Designing a nanobody against a bacterial TIGR03067 domain-containing protein

The target, a TIGR03067 domain-containing protein or one domain of it: MMRGLIGGSLLPVLLAACSTTREVFPPLAGHWLPQSAVLGGQDFPVSNFDGAALNLTTESYEFAGDWGTYVLLDWDGSGGMDIHGVHGPNAGRTIPAIYELDWDQLVICYQLGAGDRPEGFESPAGSQVLLVRYSRGL

The starting nanobody, numbered sequentially like the target: QVQLVEYGGGSVQAGGYLRLSCVASGSISSIKTMGWYRQAPGKERELVASIWNSGFTLYADSVKGRFTISRDNAKNTVYLQMNSLKPEDTAVYYCAAVEGILRSPDYWGQGTQVTVSS

Structure prediction before any mutation:
């Protein structure tokens, strides 16, 4: 049984699938504590969040009484994220975002203004792009 | 419900100054941020300046150093001091208020015209 017979009997893909079927991929769901933020190219005091945490489930968000759903675009630990307000001040609105998750560290870059989804993890001067770095709480 | 009313628009020559004010009324206790946006003919509405309850301020690059946002909590009023005005500052200026932390404005004033002639 050679690689040419499916190098795969080696079926390294199958074994990889077996060995990676529960690839340790941290869940996005969690209780996320703001550690730092940048808005419009300026340090944004985390005290402006009034001690609130970002609470994520597999499909919902809650932040300071504002809640709704979110959708990941092309999940693989980073990528696009749409935040859909359902109840509260954001009801009926979509916040385009990007995210990057590394176990206990989550970075979300939010387009709070009228512009397009952020293309990188930066907050340009004069923009309404909010970059927040979170740590996993609890 | 929040209502916003702008005052202080008008016409000035380049190099002049104006002061805009925005009076908020209604259910204002939930407001986290107030600010000023502007829209010139044929352009998209853009942020000019905003101020958080913490005193954090944000300015568009085009107005930084010339415009100052401030607030008077006793009067529920936000001001925009506009110095060294340029023809490019000609626009309708809108007061805006935000209830949430991670969102665009919920409430808008009717707008006030600012015209800067060369």
């Amino acid at each position: 049984m050679m690689r040419g017979l499916i190098g795969g009997s080696l079926l390294p893909v199958l074994l990889a699938a077996c060995s990676t079927t529960r690839e340790v991929f941290p869940p996005l769901a969690g209780h996320w504590l703001p550690q730092s933020a940048v808005l419009g190219g300026q340090d944004f005091p985390v005290s402006n969040f009034d001690g609130a945490a970002l609470n994520l489930t597999t499909e919902s968000y809650e932040f300071a009484g504002d809640w709704g759903t979110y959708v990941l675009l092309d999940w693989d630990g980073s990528g696009g994220m749409d935040i859909h307000g359902v109840h509260g001040p954001n009801a009926g609105r979509t916040i385009p975002a990007i995210y990057e998750l590394d176990w206990d560290q989550l970075v979300i870059c939010y387009q709070l203004g009228a512009g397009d989804r952020p293309e990188g993890f930066e907050s340009p001067a004069g923009s309404q792009v909010l970059l927040v770095r979170y740590s996993r709480g609890l | 419900q929040v209502q916003l009313v702008e005052y202080g628009g008008g016409s000035v020559q380049a190099g002049g100054y104006l002061r805009l004010s925005c009076v908020a009324s209604g259910s204002i206790s939930s407001i986290k941020t107030m600010g000023w946006y502007r829209q010139a003919p044929g352009k998209e509405r853009e942020l000019v300046a905003s101020i958080w309850n913490s005193g954090f301020t944000l300015y568009a690059d085009s107005v930084k150093g010339r415009f100052t946002i401030s607030r008077d909590n006793a009067k529920n009023t936000v001001y925009l001091q506009m110095n060294s005005l340029k023809p490019e500052d000609t626009a309708v200026y809108y007061c805006a208020a935000v209830e949430g932390i991670l969102r665009s404005p919920d409430y808008w004033g009717q707008g006030t015209q600012v015209t800067v002639s060369s």

All structures and binding outcomes here were computed, with no experimental measurement behind them.

The first trial made the change R103Q in the binder's CDR3 loop, and for this variant the interface with the target was predicted to bind better. Gln103 lay against the target's Pro89 and Asn90, as the arginine had, and the binder's Ile101 gained a contact with target Ala64. Removing a positive charge near the target's Arg93 may have helped. This became the best design so far.

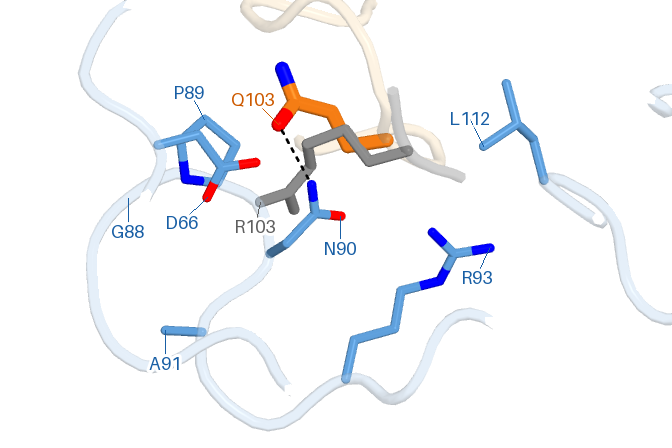
R103Q near target Pro89, Asn90 and Arg93, with the old side chain in gray, the new one in orange and target residues in blue. Here and below, any dashes link polar atoms that lie close in one sampled model; the discussion ignores those that don't recur across predictions.

Carrying L58M+I101V, the binder was expected to attach far less firmly. In CDR2, Leu58 had rested on the target's Leu39 and Gly40, while Ile101 had met target Phe49, Phe63 and Ala64. The variant could not be placed reliably on the target, so there were no new contacts to read. Both changes altered hydrophobic contacts, and either could have been responsible. The pair was dropped.

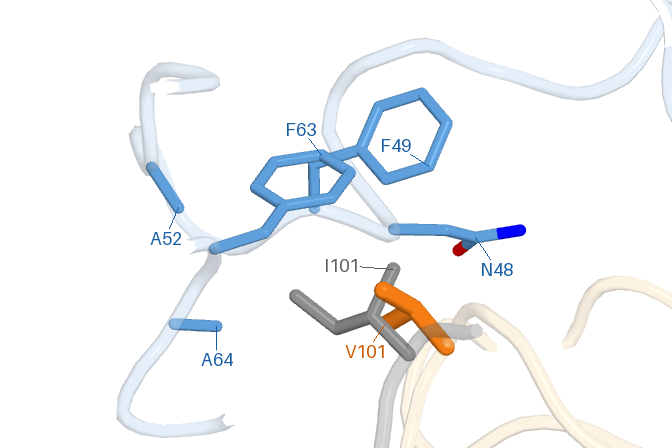
I101V with target Phe49, Phe63 and Ala64.

Predicted affinity after L58W+L102I stood far below that of the best design so far. The binder's Leu102 had nestled against target Phe63 and Tyr110, with a backbone hydrogen bond to Asn90. Again no trustworthy bound arrangement emerged. Tryptophan is much bulkier than leucine, and isoleucine branches closer to the backbone, so either may have fitted poorly despite being hydrophobic. Neither was kept.

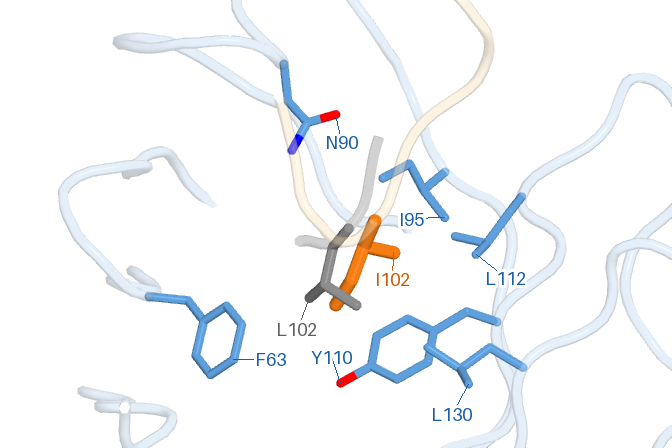
L102I with target Phe63, Asn90, Tyr110 and Leu130.

For the F56M variant, the modelled interface bound far worse. The binder's Phe56, in CDR2, had spread across target Leu39, Gln42, Phe44 and Pro45, and with methionine there the position of the binder became uncertain. This single change suggested that the patch needed a broad, rigid ring, which a flexible hydrophobic chain could not replace. Phe56 stayed.

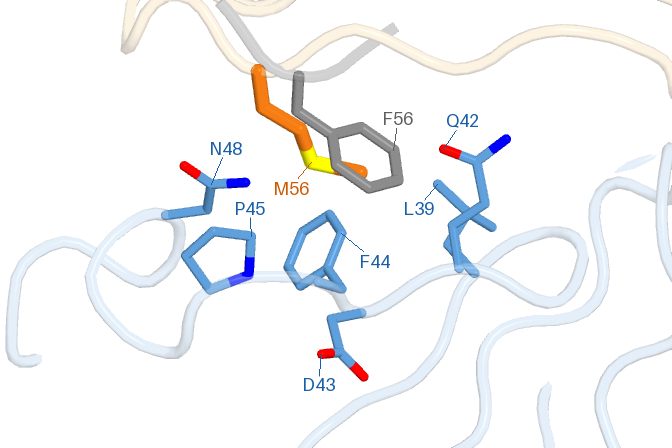
F56M with target Leu39, Gln42, Phe44 and Pro45.

With Y59L+I101A, the binder was predicted to hold the target less firmly. Position 59 in CDR2 only grazed target Gly126, before and after. Ala101 still reached target Phe63 but lost Phe49 and Ala64, and the binder's Leu102 came away from target Phe63 and Tyr110. Alanine was probably too small to support this hydrophobic cluster, although Y59L may have contributed. Both changes were set aside.

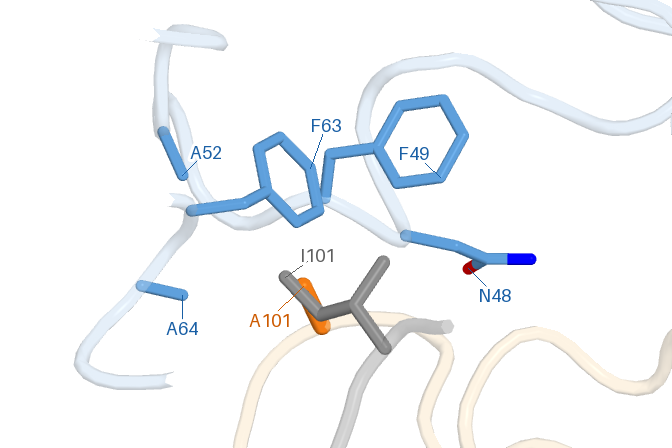
I101A with target Phe49, Phe63 and Ala64.

Computed affinity after I101V+S104G rose above that of the best design so far. Val101 kept target Phe49, gave up Phe63 and Ala64, and made a backbone hydrogen bond to Asp66. The binder's Ser104 had touched and hydrogen-bonded to target Arg93, whereas Gly104 bonded through its backbone to Asn90. Binder Leu102 gained target Tyr61 and a backbone bond to Asp66, which binder Gln103 now also touched. Elsewhere, the binder's Tyr37 lost its bond to target Gln128, and its Leu58 left Gly40.

Glycine's flexibility may have let CDR3 settle differently, but neither change was tested alone. Both were carried forward. Since valine was acceptable here, L58M became the likelier suspect in the second trial.

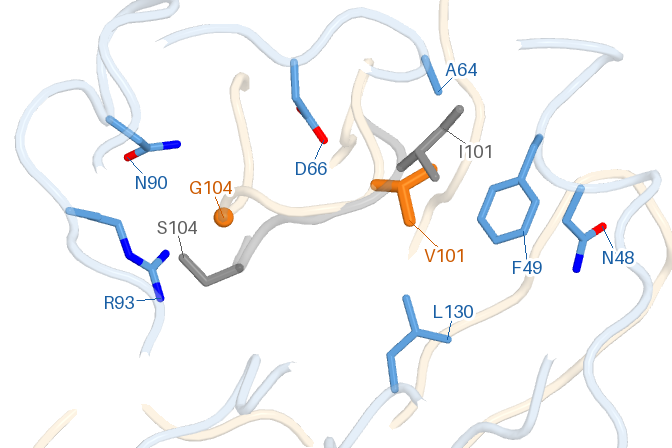
I101V+S104G with target Phe49, Asp66, Asn90 and Arg93.

The interface of the T57N+Y59H variant was predicted to bind worse. In CDR2, Asn57 preserved threonine's backbone hydrogen bond to target Gln42, and His59 skimmed target Gly126 as tyrosine had. The binder's Gln103 lost contact with target Asp66, but the contacts offered no clear explanation. The pair was discarded.

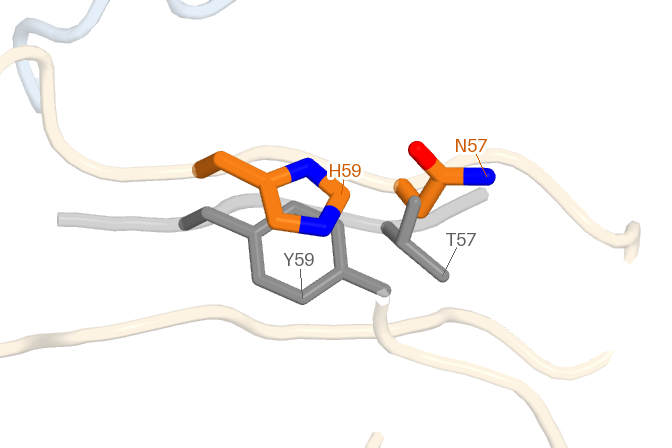
T57N+Y59H, with no target residue close enough to be drawn.

Bearing S54D, the binder was expected to attach less firmly. Aspartate kept the hydrogen bond that this CDR2 serine had made to target Asn48. Farther away, binder Val101 and Leu102 lost their backbone bonds to target Asp66, and Leu102 left Tyr61. A negative charge may have been unwelcome on a face that included the target's Asp43 and Asp50, so preserving the local hydrogen bond was not enough. Ser54 remained.

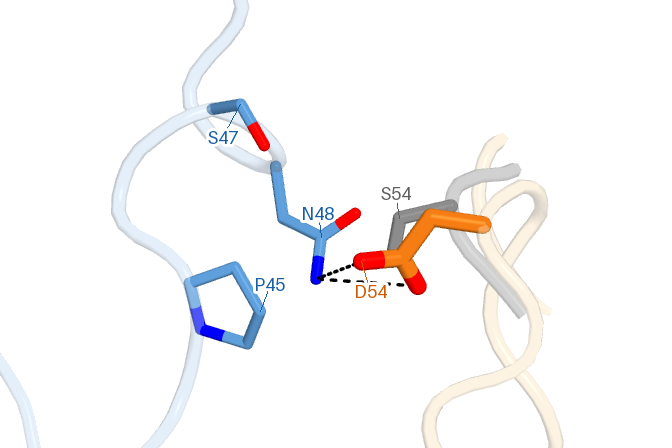
S54D with target Pro45, Ser47 and Asn48.

After Q103S+D106N, predicted affinity stood far above that of the best design so far. The binder's Gln103 had been touching target Asp66 and hydrogen-bonding to Tyr61 and the backbone of Trp67; the smaller serine sat against Pro89 instead. Also in CDR3, Asp106 had only brushed target His87, Pro89 and Asn90, whereas Asn106 rested on Pro89 and bonded to its backbone. Asparagine's amide can donate a hydrogen bond to a backbone carbonyl, which a charged aspartate cannot.

Binder Val101 and Leu102 let go of target Asp66, and Leu102 exchanged Tyr61 for a backbone bond to Asn90. The binder's Tyr37 and Leu58 recovered target Gln128 and Gly40, respectively. The two changes seemed to seat CDR3 against the Pro89 loop, though their shares could not be separated. Both were adopted.

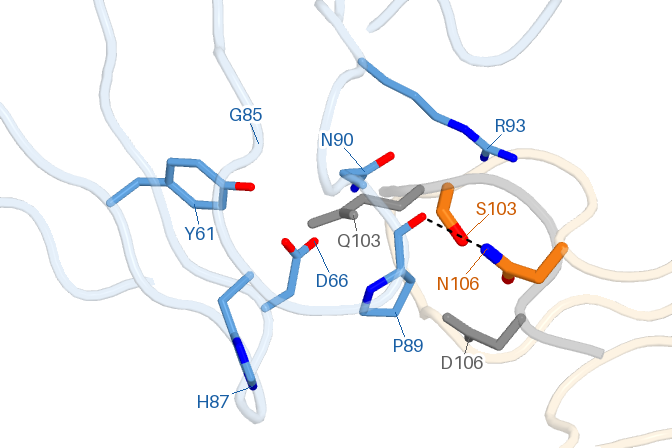
Q103S+D106N with target Tyr61, Asp66, Pro89 and Asn90.

For the S54D+S103R variant, the computed interface bound far worse. Asp54 again kept the bond to target Asn48, and Arg103 touched target Asn90 as well as Pro89. However, binder Phe56 lost target Pro45, and binder Gly104 and Pro105 lost the backbone bonds they had by then formed with target Arg93. Aspartate at 54 and arginine at 103 had each fared worse in an earlier single comparison, so both may have hurt. Neither was retained.

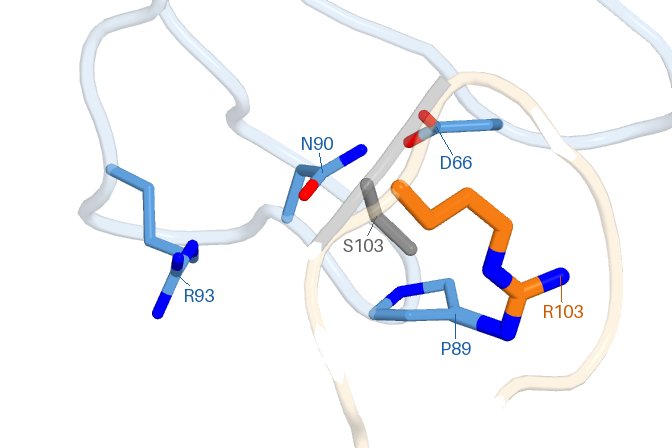
S103R with target Asp66, Pro89, Asn90 and Arg93.

Carrying P105V in CDR3, the binder was predicted to attach less firmly. The backbone bond to target Arg93 survived, but binder Asn106 no longer rested on target Pro89, and binder Phe56 lost target Leu39. Proline restricts the backbone, and it may have held the loop in a shape that positioned its neighbours. It was left in place.

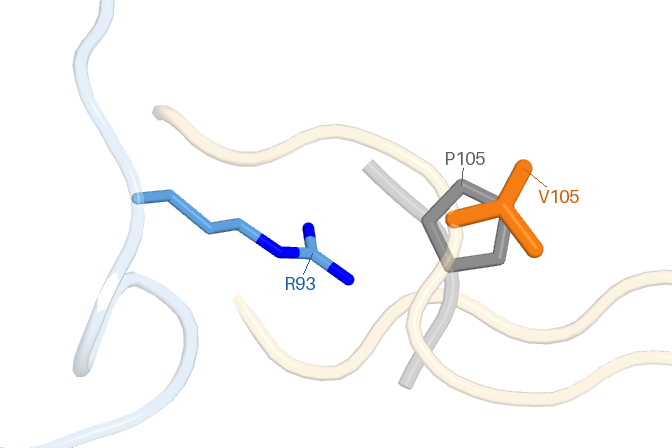
P105V beside target Arg93.

Modelled affinity after G104Y+P105Y fell far below that of the best design so far. Both original residues had bonded through their backbones to target Arg93, and Tyr105 still did. Tyr104 instead lay against target Arg93 and Leu112, made a backbone bond to Asn90, and bonded to the backbone of Thr94. These added contacts did not account for the decline; losing both glycine and proline may have strained the loop. The changes were rejected.

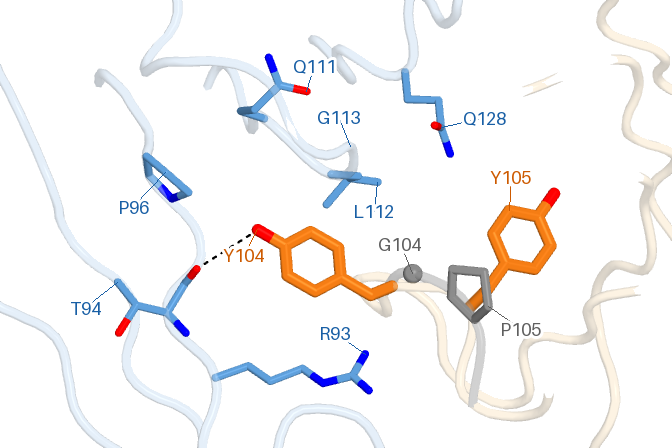
G104Y+P105Y with target Arg93, Thr94 and Leu112.

With F56D+L58F, the interface was expected to bind far worse. Of the target patch that Phe56 had covered, Asp56 only grazed Pro45. Phe58 met target Gln42 in place of Leu39 and Gly40. The binder's Leu47 also lost target Gln128, and its Thr57 lost the bond to Gln42. A small, charged residue at 56 plausibly left a hydrophobic surface uncovered, in keeping with F56M, though the ring at 58 may have added to the cost. The pair was not kept.

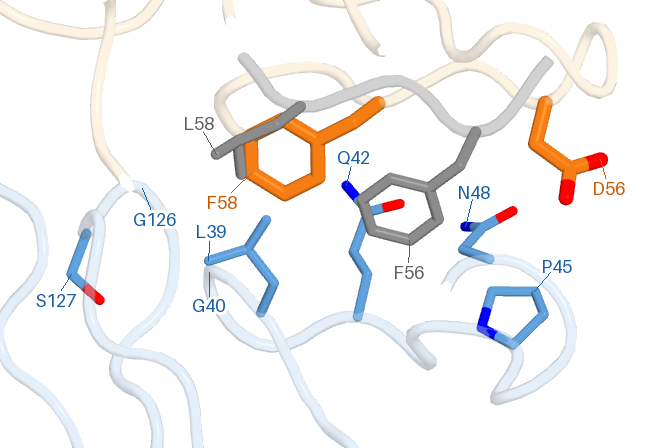
F56D+L58F with target Leu39, Gly40, Gln42 and Pro45.

The binder carrying E99L was predicted to attach about as firmly as before. This CDR3 glutamate had made only glancing contact with target Pro89, and leucine settled more fully against it. The closer contact brought no evident benefit, suggesting a tolerant position. Glu99 was retained.

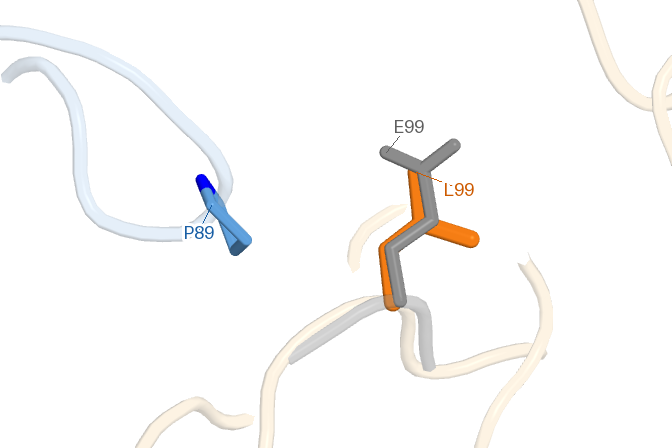
E99L beside target Pro89.

Computed affinity after T33S stood above that of the best design so far. Neither threonine nor serine at this CDR1 position made lasting contact with the target. Yet binder Phe56 gained target Asp43, and binder Val101 gained target Phe44. Removing a methyl group perhaps acted indirectly, giving the neighbouring loops room to settle. The change was kept.

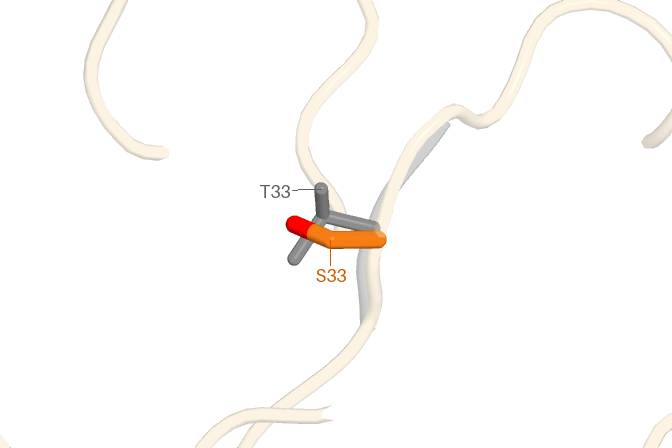
T33S, with no target residue near enough to be drawn.

That variant was the best overall. It differed from the start by T33S+I101V+R103S+S104G+D106N and was predicted to bind far better, with a confidently modelled interface.

Its sequence was: QVQLVEYGGGSVQAGGYLRLSCVASGSISSIKSMGWYRQAPGKERELVASIWNSGFTLYADSVKGRFTISRDNAKNTVYLQMNSLKPEDTAVYYCAAVEGVLSGPNYWGQGTQVTVSS

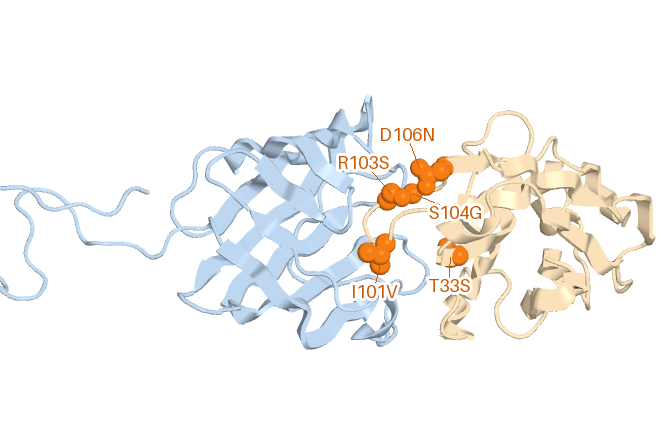
The whole final complex, with the target in pale blue, the binder in pale orange and the side chains that differ from the start as orange spheres.

For this target, the predictions favored hydrophobic side chains of particular shapes at the core of the interface. In CDR2, these were an aromatic Phe56 over target Leu39, Phe44 and Pro45, and Leu58 against target Leu39 and Gly40. In CDR3, they were Val101 against target Phe44, Phe49 and Phe63, and Leu102 against target Phe63 and Tyr110. Along the target's Pro89 to Arg93 stretch, they favored compact, neutral binder residues: Ser103, Gly104, Pro105 and a hydrogen-bond-donating Asn106. They also favored serine at binder position 54, bonded to target Asn48, and at 33, away from direct contact.

Other binder residues served in both the starting and final interfaces but were never varied. Lys32 formed a salt bridge with target Asp50, Trp52 lay against target Leu39, Phe44 and Asn48, and the framework's Tyr37 and Leu47 met target Gln128.

The predictions argued against replacing the binder's Phe56 or Pro105, and against aspartate at 54 or arginine at 103. Less certainly, because the changes came in pairs, they disfavored replacing the leucines at 58 and 102, altering 57 and 59, shrinking 101 to alanine or placing a bulky ring at 104.